# Tuning a nanobody against a GspE N-terminal domain protein

The target is a type II secretion system protein GspE N-terminal domain-containing protein from unclassified Candidatus Melainabacteria.

Target sequence: MTTKKYLLGEILISLGVLTEVQLNLALKKQEEMDAQGKEHKPIGQILLEHGFISPNDLIEAIKIQTKQKEPI

Starting nanobody, numbered sequentially along the chain: QVQLQESGGGLVQPGGSLRLSCAASGSISRIGKMGWYRQAPGKQREQVATITGIGFIDYADSVKGRFTISRDNAKNTVYLQMNSLKPEDTAVYYCNARFKDSAGSGINSWGQGTQVTVSS

Folding the sequences together gives this model.
């Protein structure tokens, strides 16, 4: 039995609202911003700003992510 | 294009069981969330059960404990086991699938629906 916890990007892909190509583009942008000393921007915000997902898509994915972290 | 074909509906007595199936076919990209919705005459379509590509499941409160959703990702097929059926479950049941097409556009595909009638 596995208890794998899925990352936000993986959840978004599992919902059918994000592709791996889009996720990788956003992750690369995040790395570039961090390397330039800019304030860290969460991946969900970058995905929204690039128009890859909607706010409702993000809310749905965050709800799933939160349920993975709920105490037993 | 993805096409959804429902099967398994019919007439059943209260307390009975039915199993719905929905197979996706056509030019299939990775399918994300799949699910079942229903619409009774004069009512709005409502969510019954959904399941994501990683197996996260959501049920409407009215069907929890009676209905079970499952999927076979290799066959792009989603199932709904409906037990302890009530007259209130009478509706047309629609399959839904969400995915991105090759251009990256979000797509919601719907089946034509299958009638479920629960009556004495």
């Amino acid at each position: 039995m596995t208890t794998k916890k899925y990352l936000l990007g993986e959840i978004l892909i599992s919902l059918g609202v994000l592709t791996e190509v889009q996720l990788n583009l956003a992750l690369k942008k995040q790395e570039e911003m961090d390397a330039q000393g800019k304030e860290h921007k969460p991946i969900g915000q970058i995905l929204l700003e690039h128009g890859f997902i909607s706010p409702n898509d993000l809310i749905e994915a965050i709800k799933i992510q939160t349920k993975q972290k709920e105490p037993i | 294009q993805v096409q959804l074909q429902e099967s398994g509906g019919g007439l059943v007595q209260p307390g009975g069981s039915l199993r719905l199936s929905c197979a996706a076919s056509g030019s299939i990209s990775r399918i994300g969330k799949m699910g079942w919705y229903r619409q009774a005459p004069g009512k709005q379509r409502e969510q019954v059960a959904t399941i994501t590509g990683i197996g996260f499941i959501d049920y409407a409160d009215s069907v929890k404990g009676r209905f079970t959703i499952s999927r076979d990702n290799a066959k792009n097929t989603v199932y709904l086991q409906m037990n302890s059926l009530k007259p209130e479950d009478t509706a047309v049941y629609y399959c839904n699938a969400r995915f991105k097409d090759s251009a990256g556009s979000g797509i919601n595909s719907w089946g034509q629906g299958t009638q479920v009638t629960v009556s004495s």

Every structure and outcome here reflects a computer prediction of the interface, and none is a lab measurement.

## CDR1 and CDR3 around target G16

Round 1: relative to the starting design, G32D makes the predicted interaction weaker. The binder's G32, in CDR1, grazes target I13, S14, L15 and G16, but with aspartate there the nanobody can no longer be placed reliably. Glycine has no side chain, so a likely explanation is that this spot has little room for one.

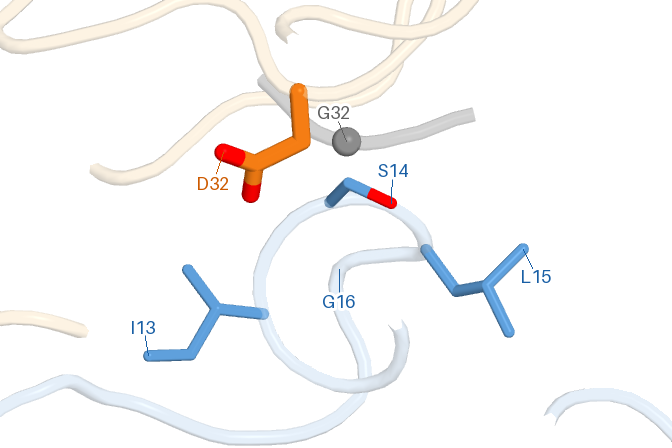
G32D beside target I13, S14, L15 and G16, with the old side chain in gray, the new one in orange and target residues in blue. In every panel, a dashed line is a polar contact in that particular model; the text counts only contacts that most of the models share.

Round 2: if the binder takes on G104S, its engagement with the target is expected to be preserved. This CDR3 glycine only brushes target Q22, and serine makes no lasting contact, so little seems to be at stake. The starting design stays.

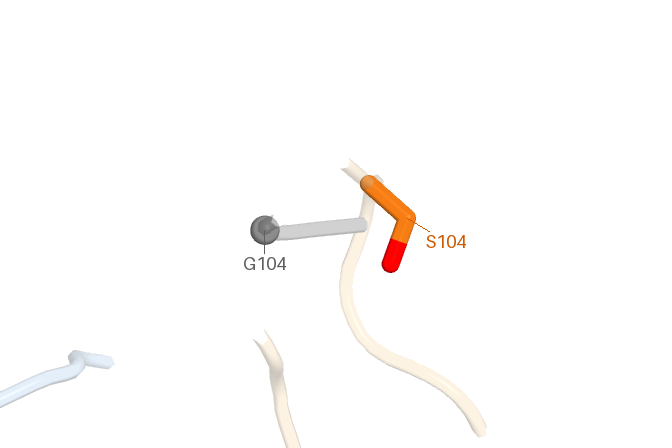
G104S, with no target residue near enough to draw.

Round 3: should G32Y and R98Y be made, predicted recognition deteriorates. Tyrosine puts a large ring at the close approach of G32, while the CDR3 mutation removes the charge that pairs R98 with target D57 and E60. No dependable binding pose emerges. Crowding at 32 would fit round 1, though either mutation could be responsible.

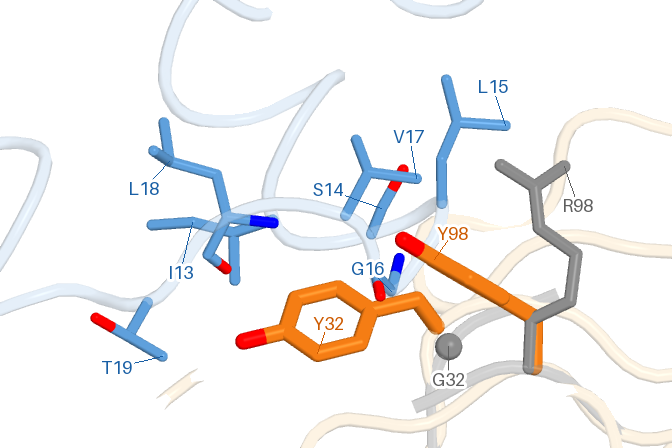
G32Y and R98Y laid onto the earlier pose, near target I13 through T19.

Round 4: let's talk about R98V with F99Y. The pair leaves predicted binding about the same, and neither is kept. Valine gives up the salt bridges to target D57 and E60 and rests against target G16, which position 99 skims with either ring. Those salt bridges appear replaceable, perhaps because exposed charges are nearly as comfortable in water.

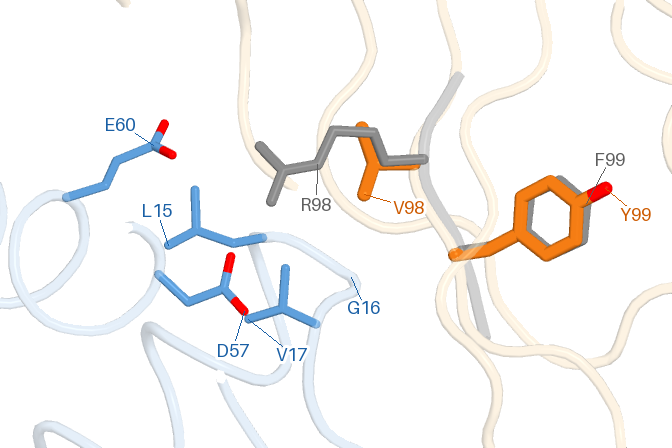
R98V and F99Y near target L15, G16, V17, D57 and E60.

## CDR2 and the neighboring loops around target S14

Round 5: with G32Q and T52A in place, predicted binding falls. Alanine shortens the CDR2 side chain that leans on target S14, glutamine adds bulk at 32, and the model cannot settle on a pose. The effects are inseparable, but even an uncharged, flexible replacement for G32 comes with a setback.

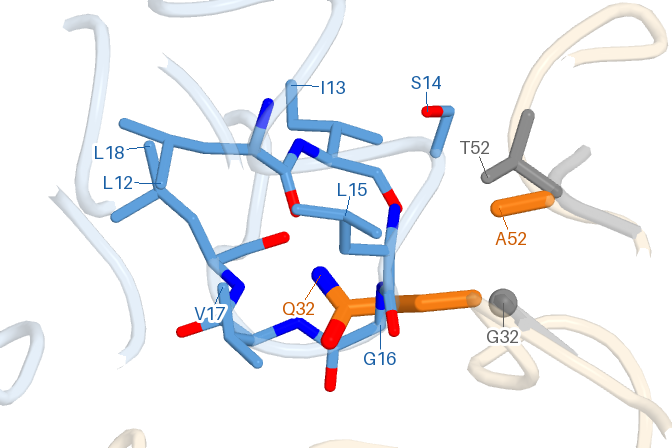
G32Q and T52A laid onto the earlier pose, near target L12 through L18.

Round 6: what happens to predicted binding with R30T, T52I, G53R and F99Y is that it stays put. The binder's I52 reaches beyond target S14 to the hydrophobic L15 and I64. Its R53 keeps the backbone hydrogen bond to target S14 while adding packing, R98 now touches target V17, and Y99 still skims target G16.

Against that, T30 loses arginine's contact with target I13 and salt bridge to target E20, and the binder's K33 loses its backbone bond to target S14. Gains and losses may cancel, and the starting design remains.

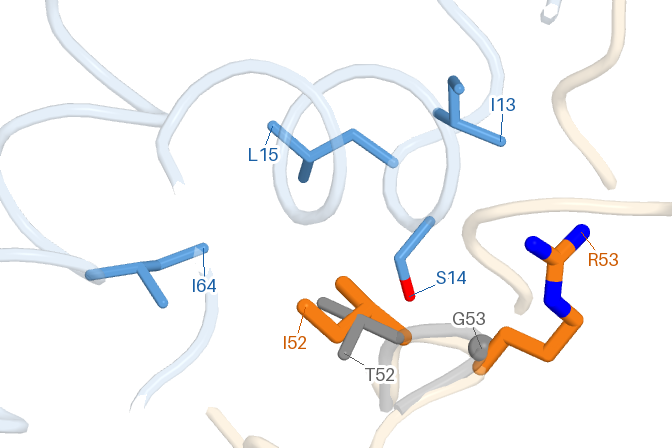
T52I and G53R near target I13, S14, L15 and I64.

Round 7: relative to the best design so far, G32H with K100M makes the predicted interaction weaker, and the pose becomes uncertain. The binder's K100 lies along target V17, L18 and T19 and hydrogen bonds to the backbone of target V17 and F52. Methionine offers a similar greasy stem but lacks the amine for those bonds. Histidine may also crowd position 32, so the cost of losing lysine is unclear.

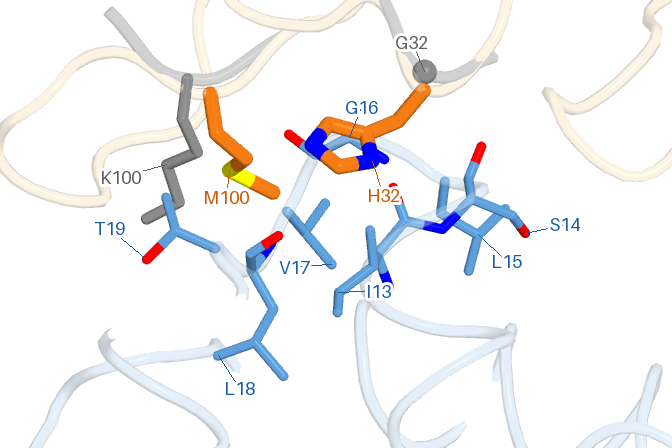
G32H and K100M laid onto the earlier pose, near target I13 through T19.

Round 8: if the binder takes on R30T, G53K, F99Y and G106T, its engagement will likely be enhanced. All four carry forward. The binder's K53 preserves the backbone bond to target S14 and adds packing that glycine could not supply. In CDR3, T106 makes new, light contact with target G16, V17 and D57, and R98 settles against target V17. T30 trades target I13 and E20 for a glancing touch on target G16 and T19, while Y99 behaves much like phenylalanine.

Round 6 shared R30T and F99Y without a gain, which points toward the differences at 52, 53 and 106 without singling one out.

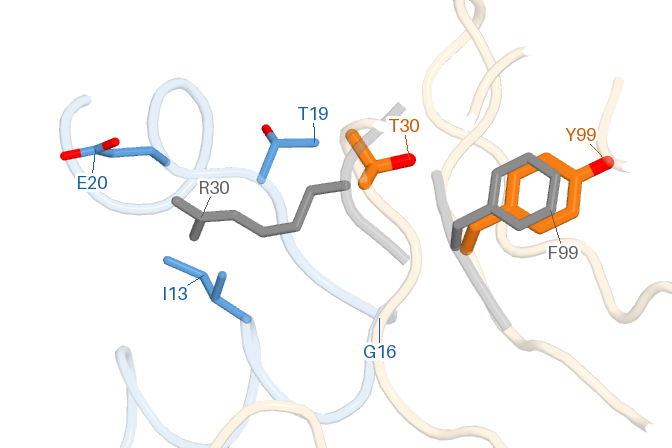
R30T and F99Y near target I13, G16, T19 and E20.

## The patch at target Y6 and the edge of CDR1

Round 9: should I54T and Y99I be made, predicted recognition deteriorates sharply, leaving no trustworthy pose. The binder's I54 sits against target Y6 and S14, and a smaller, polar threonine would probably cover that aromatic ring less well. Y99 only skims target G16, although its ring might support the shape of CDR3. Either loss could matter.

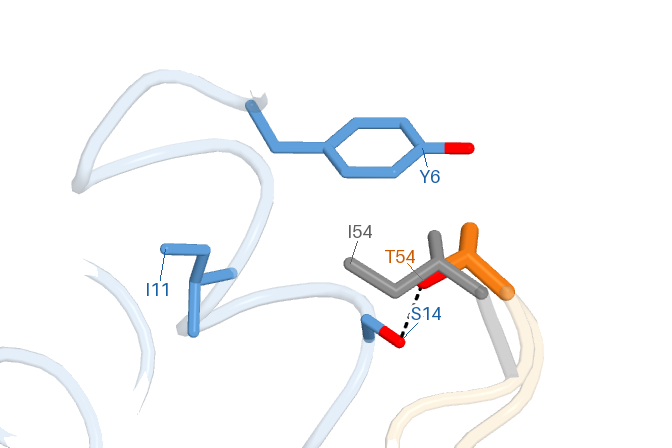
I54T near target Y6, I11 and S14.

Round 10: let's talk about I28T. It helps predicted binding and joins the best design so far. Neither isoleucine nor threonine at this CDR1 position makes steady contact with the target, so the contacts do not explain the gain.

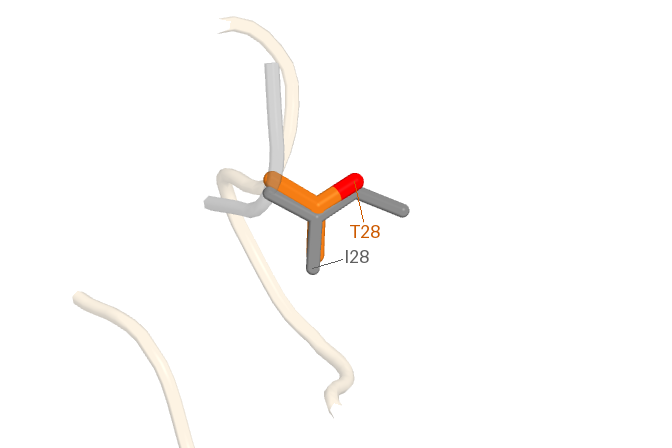
I28T, with no target residue near enough to draw.

## Position 98 and the loops around target L15

Round 11: with I54L and R98S in place, predicted binding falls steeply. Leucine keeps target Y6 and S14 but misses target I11, which isoleucine now reaches, suggesting that branching matters here.

In the best design so far, R98 hydrogen bonds to the backbone of target L15, lies against target V17 and pairs with target E60. Serine loses all this and merely grazes target L15 and G16. Since valine was tolerated in round 4, lost charge alone is an unconvincing explanation, and poorer packing at either position may contribute.

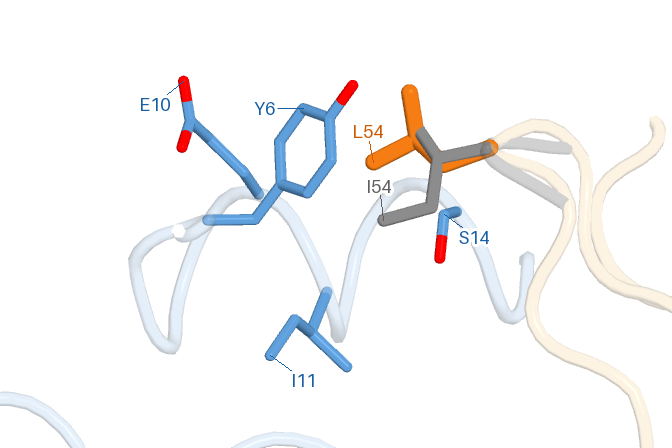
I54L near target Y6, E10, I11 and S14.

Round 12: what happens to predicted binding with T52I, K53S, R98F and Y99N is that it goes far down. The model finds no convincing placement. Serine removes the long side chain beside target S14, phenylalanine replaces the arginine facing target E60 with a rigid ring, and asparagine removes the ring near target G16. Isoleucine at 52 fitted against target S14 and L15 in round 6, so the other mutations are likelier suspects.

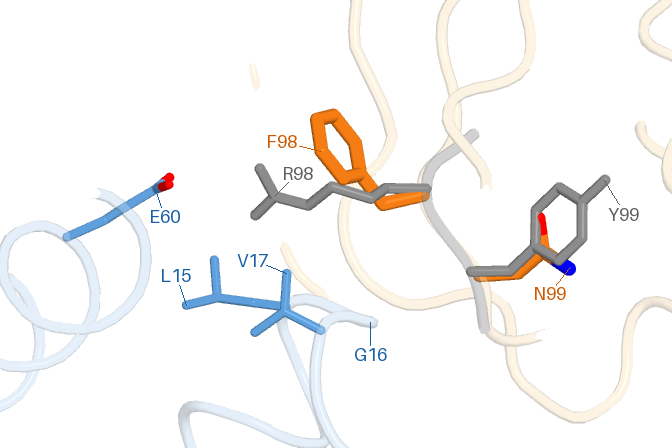
R98F and Y99N near target L15, G16, V17 and E60.

Round 13: relative to the best design so far, K33R with R98K makes the predicted interaction weaker, although both preserve charge. R33 retains lysine's backbone bonds to target S14 and L15, its packing against target L15 and its salt bridge to target E60. K98 still touches target V17 but loses its bonds to target L15 and E60. The visible loss is at 98, where lysine may give up arginine's bonds without a compensating fit, but K33R cannot be cleared.

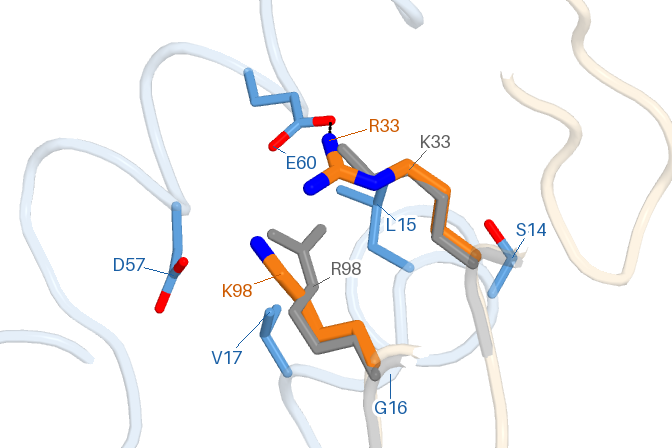
K33R and R98K near target S14, L15, G16, V17, D57 and E60.

Round 14: if the binder takes on T52I and R98V, its engagement is expected to be enhanced, and both are kept. Isoleucine meets target S14 and L15 as threonine did, with a more hydrophobic surface suited to leucine. Valine gives up arginine's contacts and nestles against target G16.

Elsewhere, the backbones of the binder's K53 and I54 gain hydrogen bonds to target S14, and the backbone of G104 gains one to target Q22, while K33 loses its backbone bond to target S14. This suggests a subtle reseating of the loops. Both mutations appeared earlier in neutral combinations, so their value may depend on their neighbors.

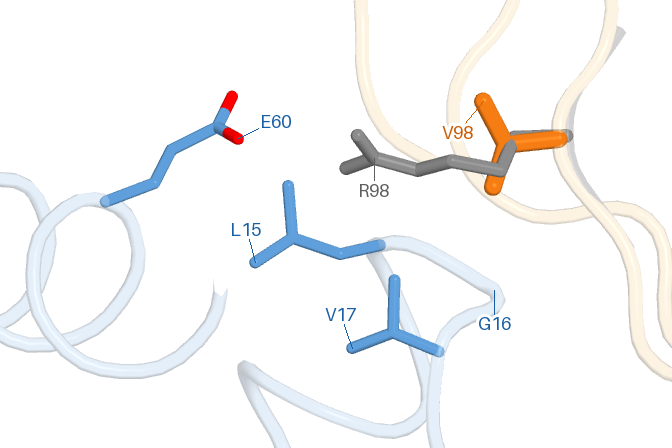
R98V near target L15, G16, V17 and E60.

## The flanks of CDR3 and CDR2

Round 15: should Y99H and I107V be made, predicted recognition improves, and both carry forward. Histidine skims target G16 just as tyrosine did, and neither residue at binder position 107 holds a contact with the target. The contacts offer no explanation for this one.

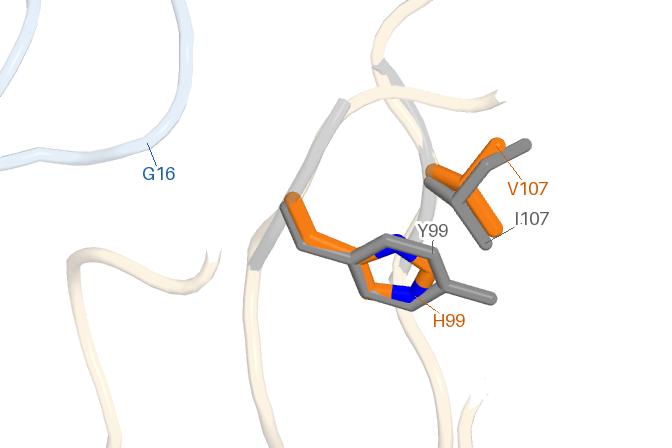
Y99H and I107V near target G16.

Round 16: let's talk about K53R. It makes no real difference to predicted binding. Arginine keeps the packing and the backbone-to-backbone bond with target S14 but drops the additional hydrogen bond to that serine, while the binder's I52 picks up target I64. Either long, basic side chain seems to serve, and lysine stays.

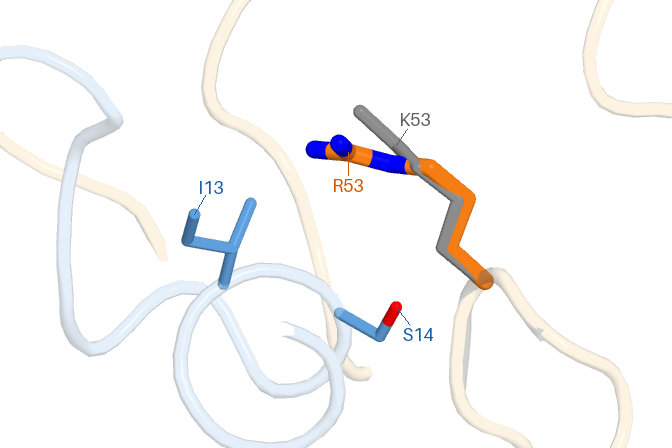
K53R near target I13 and S14.

## What this target wants

The best design overall comes from round 15 and carries I28T, R30T, T52I, G53K, R98V, F99H, G106T and I107V. It is predicted to bind far better than the start, with a confidently modelled interface.

Final sequence: QVQLQESGGGLVQPGGSLRLSCAASGSTSTIGKMGWYRQAPGKQREQVATIIKIGFIDYADSVKGRFTISRDNAKNTVYLQMNSLKPEDTAVYYCNAVHKDSAGSTVNSWGQGTQVTVSS

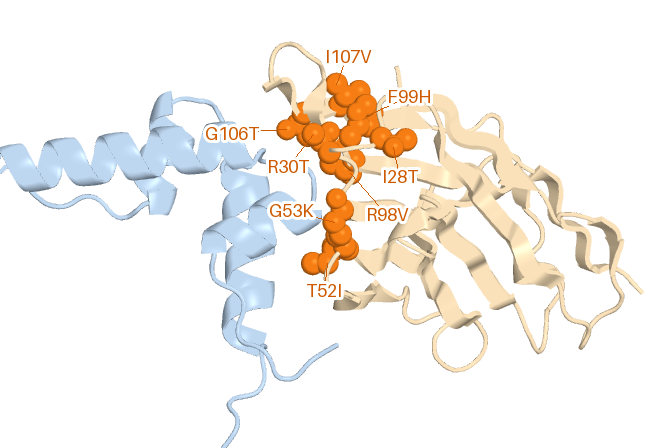
The whole final complex, with the target in pale blue, the binder in pale orange and the side chains that differ from the start as orange spheres.

The predictions favor a binder that clasps target S14 through T19 with backbone hydrogen bonds and close packing. In CDR1, K33 bonds to the backbone of target L15 and supplies a positive charge for target E60. In CDR2, they favor hydrophobic I52 against target S14 and L15, lysine or arginine at 53, isoleucine at 54 against target Y6, and aromatic F56 over target I64 and Q68.

In CDR3, the favored arrangement has compact V98 against target G16, K100 reaching the backbone of target V17 and F52, G104 bonding to target Q22, and T106 against target V17. The salt bridges from binder positions 30 and 98 appear dispensable.

The predictions argue most consistently against replacing the binder's G32. Changing I54 or K100, removing the ring at 99, or putting serine, lysine or an aromatic residue at 98 also accompanied losses, though always alongside other mutations, so those warnings are less certain.